Redesigning a helical minibinder against a Caulobacter mRNA interferase

Target, an mRNA interferase from Caulobacter sp. BK020, possibly one domain of it: MVTGGDVARGEVWLANFDPTIGREIQKTRPCVIVSPNELNTTVRTLLVVPMTTKGWVTSFRVPVVFNGKDGLLVPDQMRSIDRRRLRKKLGALAADELETLLGVVRTIFET
Starting minibinder, 78 residues: SKLFELYAEQAEKARKELKERGFSAREISTFMKYMYYHYLIFLRQSTKDPKEREKKLKELLSDFEDDAKRYIEKKAKQ

Predicted complex (target, then binder):
């Protein structure tokens, strides 16, 4: 039985990311689940958008305040991750923040 | 490109199978977008070895086939 815990679009999770250049630079960081809910309970890999406290602010990145701290959603660095890399649920984005993020994702990837 | 052709073939196979199993146009579009986003992320990977790229693409395509089967199985239980 595959019961890897429920995840939902818009939730913010601490996740352990793969090394990008063959070495582990950052072991864990927050990310937002952006894969659709109807797939989140069945697929092996999820689509996630990293959240960072620093980075280049551009028109296709989304500033947020999460758990009282400034953060930046980086949809241009959207990643595929195995659900087993999720470590801890930190909360969820407000609905308007999620809608904004999803709009940017569509703009970047579907044009 | 050869990579896109391999992806497109697998994506079309999944689309046809989901349609045959009675999935709605919206459900199929959702799964197709899911596969496409993973494919675009794959293309952004920095591997330069053509043989390794193709091997990793085939692994991704196999994952899509498995995902489609799971999705079909879940719907059959509903």
């Amino acid at each position: 039985m595959v019961t890897g815990g429920d995840v939902a679009r818009g939730e913010v999770w601490l996740a352990n990311f793969d090394p990008t250049i063959g070495r582990e630079i950052q072991k864990t960081r927050p990310c937002v689940i952006v894969s659709p809910n109807e797939l989140n309970t069945t697929v092996r890999t999820l689509l996630v958008v990293p959240m960072t406290t620093k980075g280049w602010v551009t028109s296709f990145r989304v500033p947020v305040v999460f758990n009282g701290k400034d953060g930046l959603l980086v949809p241009d660095q959207m990643r595929s991750i195995d659900r087993r890399r999720l470590r801890k649920k930190l909360g969820a984005l407000a609905a308007d923040e999620l809608e904004t993020l999803l709009g940017v994702v569509r703009t970047i990837f579907e044009t | 490109s050869k990579l896109f052709e391999l992806y497109a073939e697998q994506a079309e196979k999944a689309r046809k199978e989901l349609k045959e199993r009675g999935f709605s146009a919206r459900e199929i579009s959702t799964f197709m977008k899911y596969m496409y986003y993973h494919y675009l992320i794959f293309l952004r990977q920095s591997t330069k070895d053509p043989k390794e790229r193709e091997k990793k693409l085939k692994e991704l395509l196999s994952d899509f086939e498995d995902d489609a089967k799971r999705y079909i199985e879940k719907k059959a239980k509903q």

Structures and outcomes alike were computed; nothing here was measured in an assay. Enzymes of this class cut RNA.

The target site combined a greasy center with a polar rim. L39, V43, L47, M78, V105 and F109 supplied the hydrophobic surface, E38 and E110 negative charge, and the T41 to T45 stretch hydroxyls and exposed backbone. In the starting model, binder helix 2 covered most of this. Its Y37 reached L47, M78, V105, F109 and E110, while R26 paired with target E38. Helix 3 lay along the threonine-rich loop through D67, R70 and K74. Both chains have an R44, so each is named with its owner.

1. The first design joined R26H + K74N, on binder helices 2 and 3. It was predicted to destabilize the complex strongly, and the starting design stayed the running best. R26 had formed a salt bridge with target E38, and K74 had hydrogen-bonded to T41 and lain against T42. No reliable pose emerged for the variant. Both mutations gave up a long, charged side chain, which may have weakened the polar rim, but their effects cannot be separated.

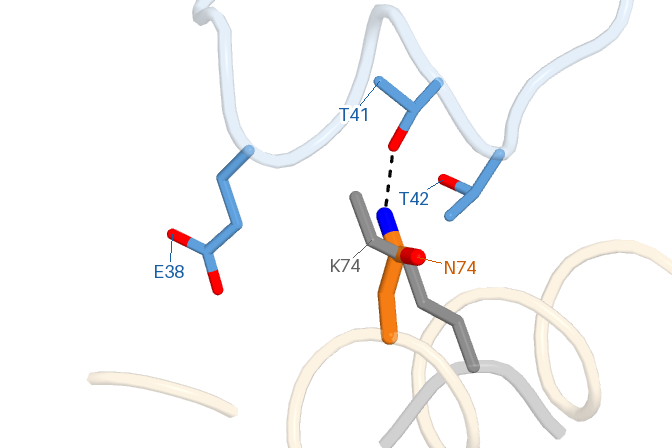
Close-up of K74N, with the old side chain in gray, the new one in orange and target residues E38, T41 and T42 in blue. In every panel, a dashed line is a polar contact in that particular model; a bond that most other predictions lack is treated as absent in the text.

2. D63N, on binder helix 3, underperformed the running best by a wide margin in silico and was dropped. D63 had only a marginal contact with target R44, and N63 an equally slight one with T45. Elsewhere, binder Y37 lost its contact with V105 while I41 gained one with F109. These small shifts do not account for so large a drop.

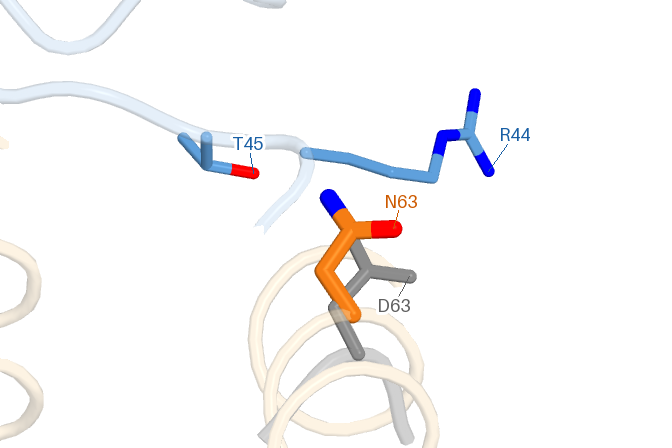
Close-up of D63N with target residues R44 and T45.

3. R44Y + S46M changed the end of binder helix 2 and the loop after it. The pair was expected to reduce affinity, and the running best was kept. Binder R44 had hydrogen-bonded to the backbone of D76 and packed against F109; Y44 held neither contact. M46, like S46 before it, touched nothing steadily, and Y37 lost its packing on E110. Tyrosine is aromatic but lacks arginine's charge, a plausible though unisolated reason for the loss.

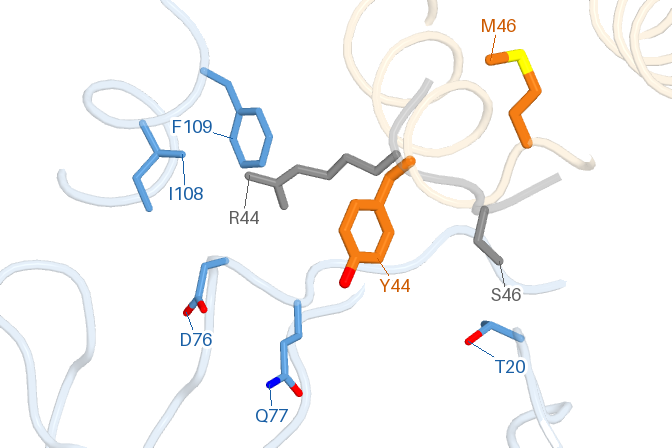
Close-up of R44Y and S46M with target residues T20, D76, Q77, I108 and F109.

4. R70Q, on binder helix 3, was predicted to be severely destabilizing, so R70 was retained. The arginine had rested against T42 in the target loop. With glutamine, the model settled on no trustworthy arrangement, leaving no new contacts to compare. Glutamine is shorter and uncharged, so it may have covered the loop less well.

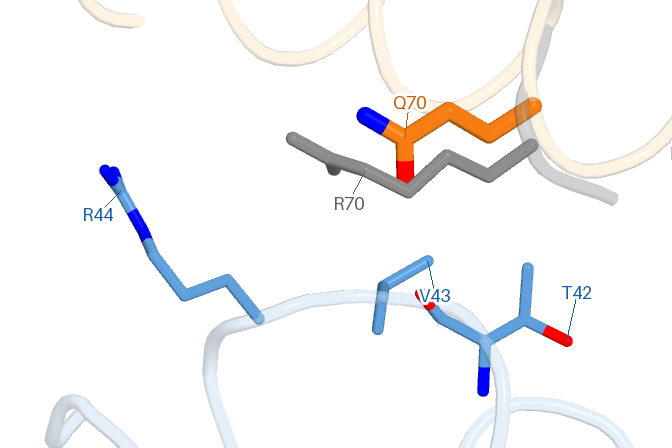
Close-up of R70Q with target residues T42, V43 and R44.

5. F31M + Y37N altered two aromatic residues on binder helix 2. Predicted affinity fell heavily, and neither mutation was carried forward. F31 had packed on L39; Y37 had covered L47, M78, V105 and F109 while also hydrogen-bonding to E110. The variant's pose was too uncertain to read. Asparagine is small and polar, a poor match for that greasy patch, though F31M may have contributed to the loss.

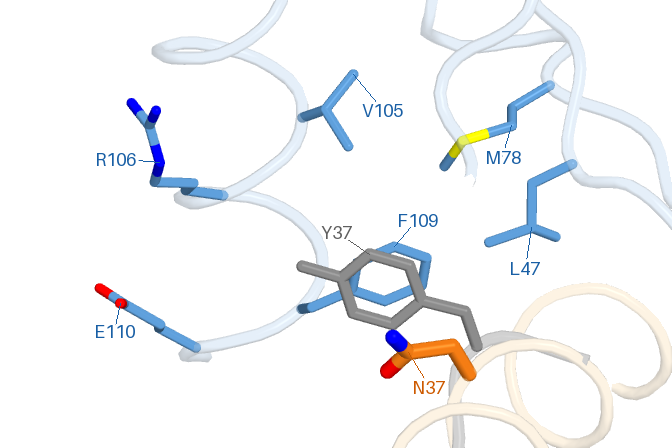
Close-up of Y37N with target residues L47, M78, V105, R106, F109 and E110.

6. R44I + K74L put aliphatic side chains at two basic positions, one on each interface helix. The design was far inferior to the running best in silico and was set aside. Binder R44 had joined the D76 backbone and F109, and K74 had joined T41 and T42. No dependable pose replaced those contacts. Isoleucine and leucine cannot form side-chain hydrogen bonds, which probably hurt at such polar spots, but the pair leaves the blame shared.

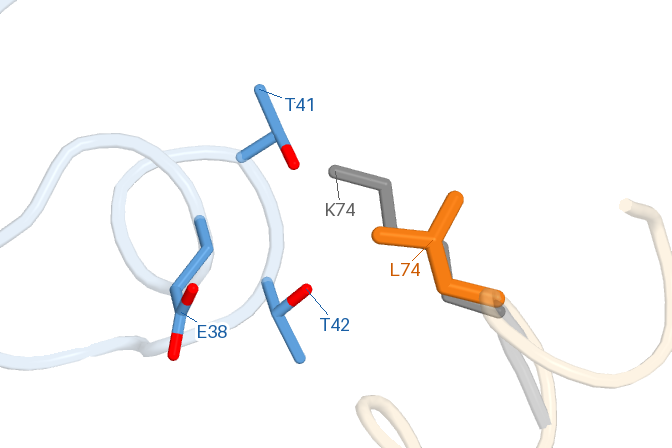
Close-up of K74L with target residues E38, T41 and T42.

7. I41V + D63M changed one residue on each interface helix. Predicted binding was essentially unchanged, and the running best stayed in place. V41 kept the packing on M78 and R79 that I41 had made, while M63 settled against T45 in place of D63's faint contact with target R44. Valine is also a branched hydrophobic residue, which fits its preserved contacts. The result also suggests that losing the charge at position 63 need not be costly in itself.

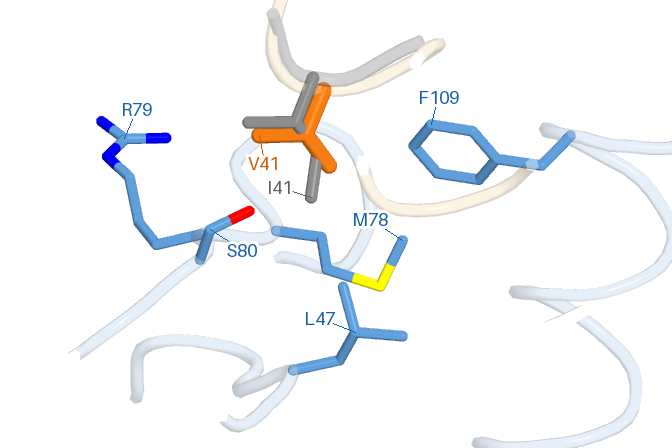
Close-up of I41V from the paired design, with target residues L47, M78, R79, S80 and F109.

8. I41L, on binder helix 2, was expected to reduce affinity greatly, and isoleucine remained. I41 had packed on M78 and R79, whereas the leucine variant gave no pose worth interpreting. Leucine matches isoleucine in size and greasiness but branches at a different point, so side-chain shape may matter here.

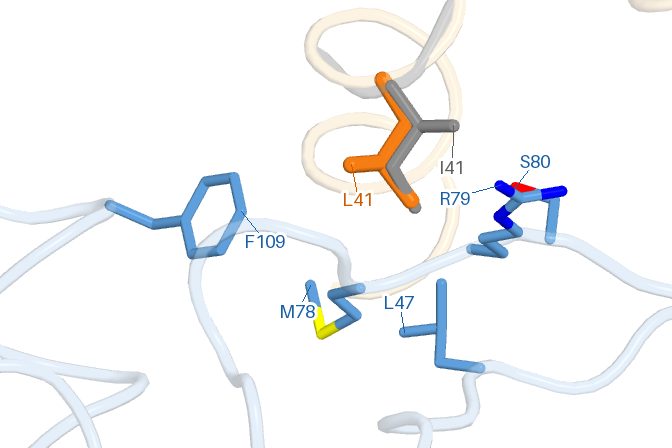
Close-up of I41L with target residues L47, M78, R79, S80 and F109.

9. A8L + D67E combined a change on binder helix 1 with one on helix 3. The design was predicted to destabilize the complex badly and was not kept. A8 had no steady target contact. D67 had packed on V43 and hydrogen-bonded to the backbone of target R44. Glutamate keeps the charge but is longer, so it may have fitted less well; with no confident pose and two mutations, that remains a guess.

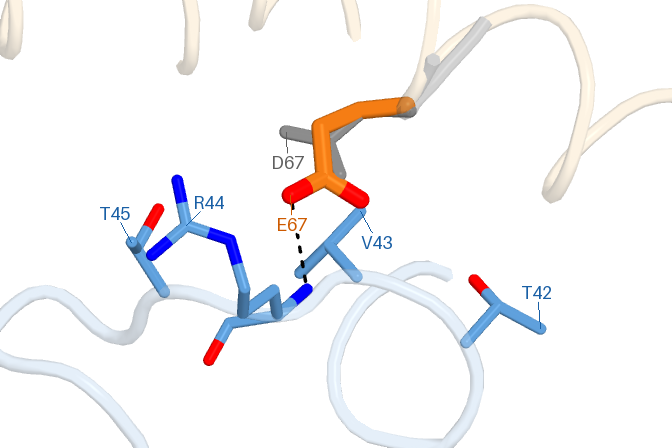
Close-up of D67E with target residues T42, V43, R44 and T45.

10. K33A, on binder helix 2, underperformed in silico, a clear loss that left K33 in the running best. The lysine had only a light contact with E110, and alanine had none. Removing a positive charge near an acidic target residue offers a simple explanation.

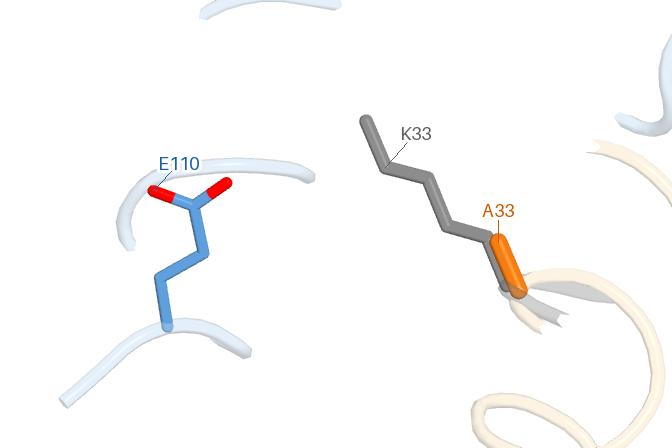
Close-up of K33A with target residue E110.

11. I41V, now tested alone, was predicted to bind about as well as the running best, which was left unchanged. V41 again packed on M78 and R79, just as I41 had. The smaller side chain apparently still covered enough of this patch.

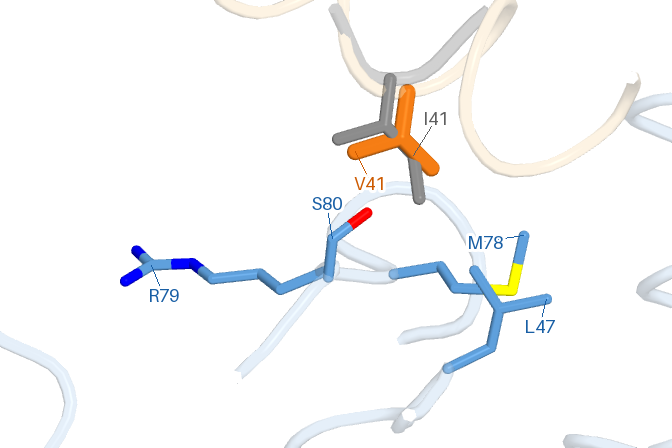
Close-up of I41V alone, with target residues L47, M78, R79 and S80.

12. T30I + L40A changed two helix 2 positions, and the design outperformed its parent in silico. It became the running best. I30 kept the packing on P36, E38 and L39 but gave up T30's hydrogen bond to E38; A40 still touched F109. Binder Y36 gained a hydrogen bond to the F109 backbone. Isoleucine's greater hydrophobicity may suit L39 and P36, but the gain belongs to the pair, since neither mutation was tested alone.

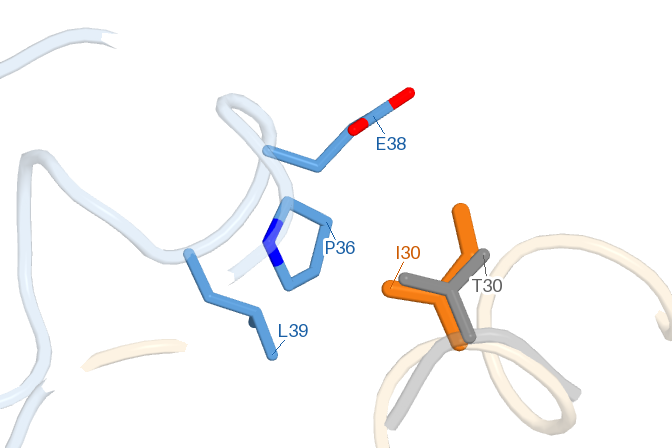
Close-up of T30I with target residues P36, E38 and L39.

13. I41K + R44L, both on helix 2, were tried on this new running best. Predicted affinity dropped sharply, and both mutations were rejected. I41 had packed on M78 and R79, and binder R44 had bonded to the D76 backbone and packed on F109. No credible pose was found. Lysine would bring positive charge toward target R79, a likely clash of like charges, while leucine lost the arginine's polar contact.

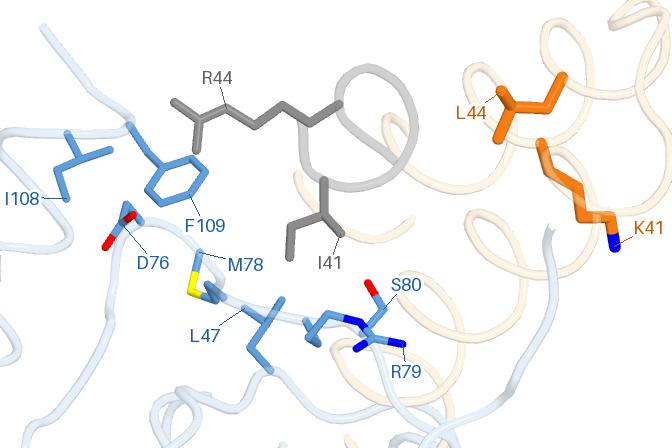
Close-up of I41K and R44L laid onto the earlier design's pose, with target residues L47, D76, M78, R79, S80, I108 and F109.

14. H38Q, in the middle of binder helix 2, was expected to enhance affinity and was carried forward as the running best. H38 had packed on T45, L47 and S80, with hydrogen bonds to S80 and the T45 backbone. Q38 bonded to the side chains of T45 and S80 and still packed on L47. Y34 also gained a bond to T45 and packing on L47, and R70 gained a bond to the T42 backbone. Glutamine's flexible, neutral amide probably suited the two hydroxyls.

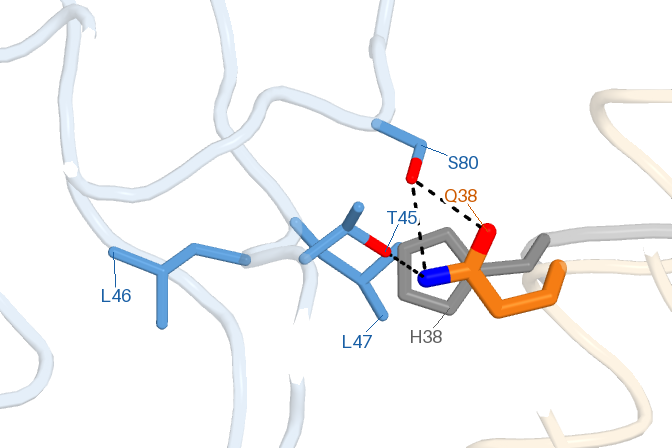
Close-up of H38Q with target residues T45, L46, L47 and S80.

15. Q10F, on binder helix 1, was predicted to be strongly destabilizing and was discarded. Neither Q10 nor F10 made a steady target contact. The one recorded loss was R70's hydrogen bond to the T42 backbone, too little to explain the size of the drop.

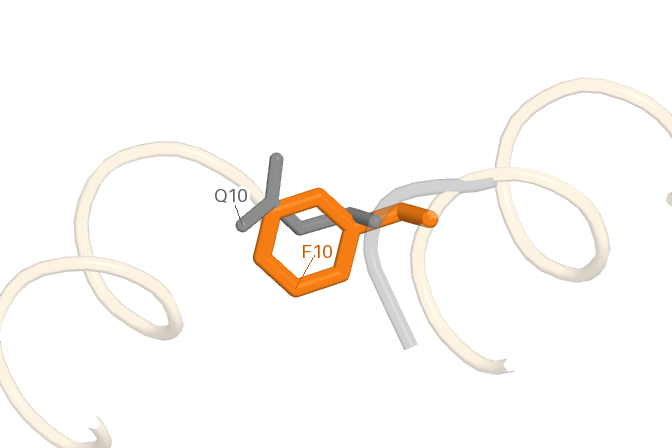
Close-up of Q10F, with no target residue close enough to be drawn.

16. K33N + R70M replaced basic residues on helices 2 and 3. The design fell far short of the running best in silico, so both originals stayed. K33 had by now formed a salt bridge with E110, which N33 lost. M70 kept only slight contacts with T42, V43 and target R44, without R70's bond to the T42 backbone. Hydrogen bonds from Y34 and Q38 to T45, and from D67 to the target R44 backbone, also vanished. Loss of charge and polarity fits the result, without dividing it between the mutations.

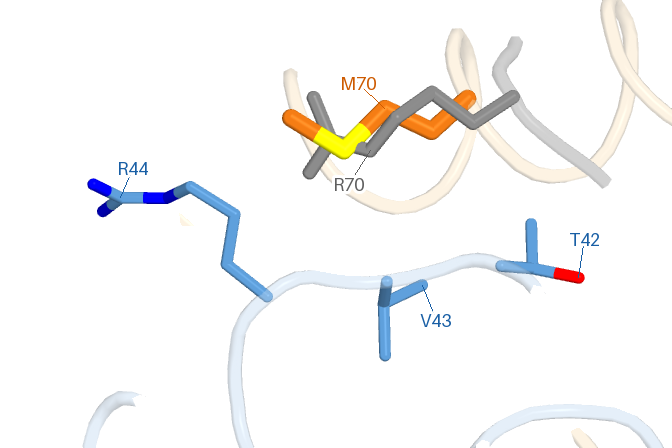
Close-up of R70M with target residues T42, V43 and R44.

17. R70K, on binder helix 3, was expected to reduce affinity, and arginine was kept. K70 lost the contacts with T42 and sat near target R44, where like charges would repel. The same bonds from Y34, Q38 and D67 disappeared as in the previous design. Positive charge alone was evidently no substitute for arginine.

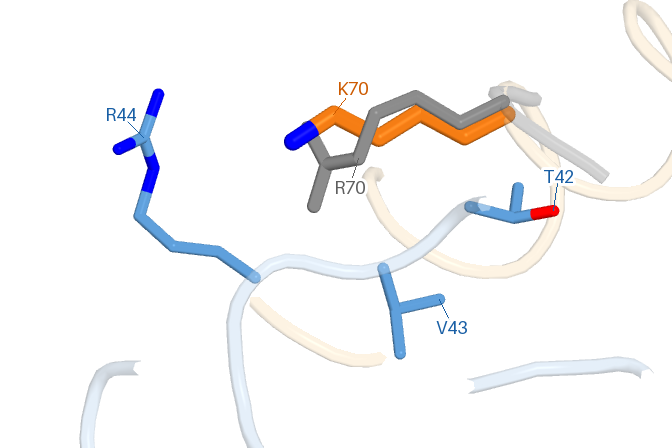
Close-up of R70K with target residues T42, V43 and R44.

18. K69R + Y71W, both on binder helix 3, left predicted stability about level, and the running best stood. Neither K69 nor R69 held a target contact. W71 kept Y71's packing on L39 and added T42, while R70 and K74 lost their packing on T42. Those exchanges may have offset one another.

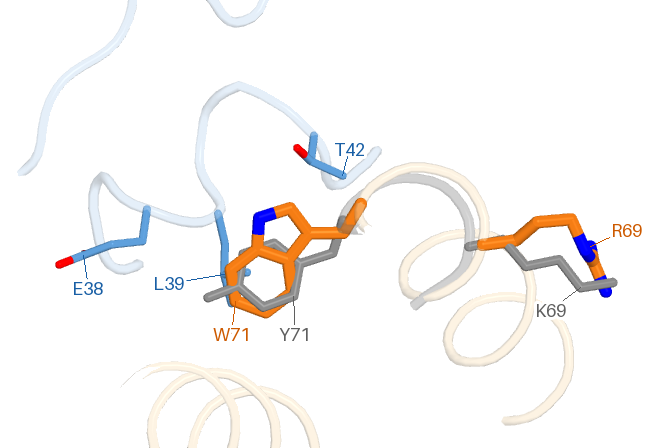
Close-up of Y71W and K69R with target residues E38, L39 and T42.

19. R44H, on binder helix 2, was predicted to destabilize the complex severely and was not adopted. H44 only grazed D76, losing the arginine's backbone hydrogen bond and its packing on F109. R70 also lost its bond to the T42 backbone, although Q45 gained one to that of M78. Histidine is shorter, which probably limited its reach.

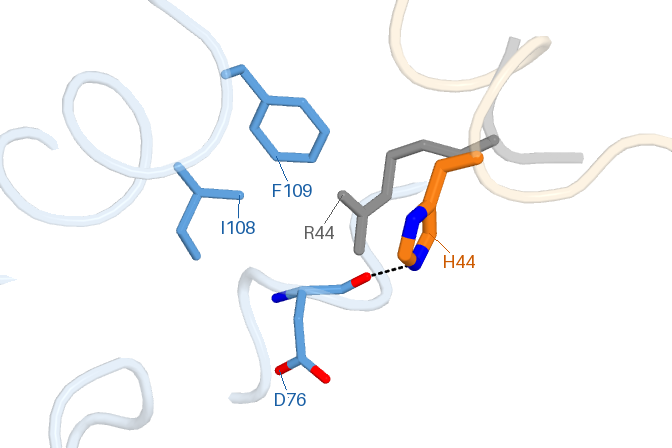
Close-up of R44H with target residues D76, I108 and F109.

The overall best was therefore the design from trial 14, carrying T30I, L40A and H38Q. It was predicted to bind far better than the starting design.

Final design: SKLFELYAEQAEKARKELKERGFSAREISIFMKYMYYQYAIFLRQSTKDPKEREKKLKELLSDFEDDAKRYIEKKAKQ

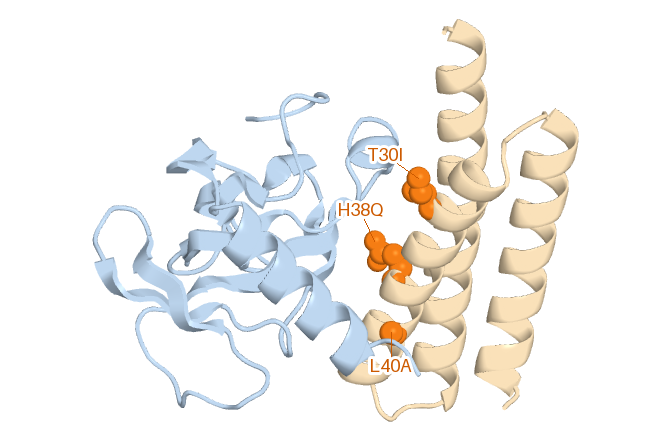
The whole final complex, with the target in pale blue, the binder in pale orange and the side chains that differ from the start as orange spheres.

What this target wants from a binder, as far as the predictions go, is a hydrophobic helix face edged with well-placed polar groups. At position 38 they favored glutamine, which can bond to T45 and S80 while covering L47. At 41 they favored isoleucine or valine against M78 and R79; leucine was strongly disfavored, and lysine failed alongside R44L. At 30 and 40, isoleucine and alanine were favored as a pair, with their separate merits unknown.

Arginine was favored at 44, near D76 and F109: histidine failed alone, and tyrosine, isoleucine and leucine failed in pairs. Arginine was also favored at 70, by T42, over glutamine and lysine, and over methionine in a pair. Lysine at 33 suited E110 better than alanine. The models also favored keeping R26, F31, Y37, D67 and K74, though these were changed only in combinations. Tryptophan at 71 was tolerated together with K69R.

The predictions advised against trimming the long basic side chains at the rim, or assuming that similar residues are interchangeable. Position 63 stayed puzzling, since asparagine was poor but methionine, paired with I41V, was neutral. Q10F was a reminder that a mutation away from the interface can still be predicted to do harm.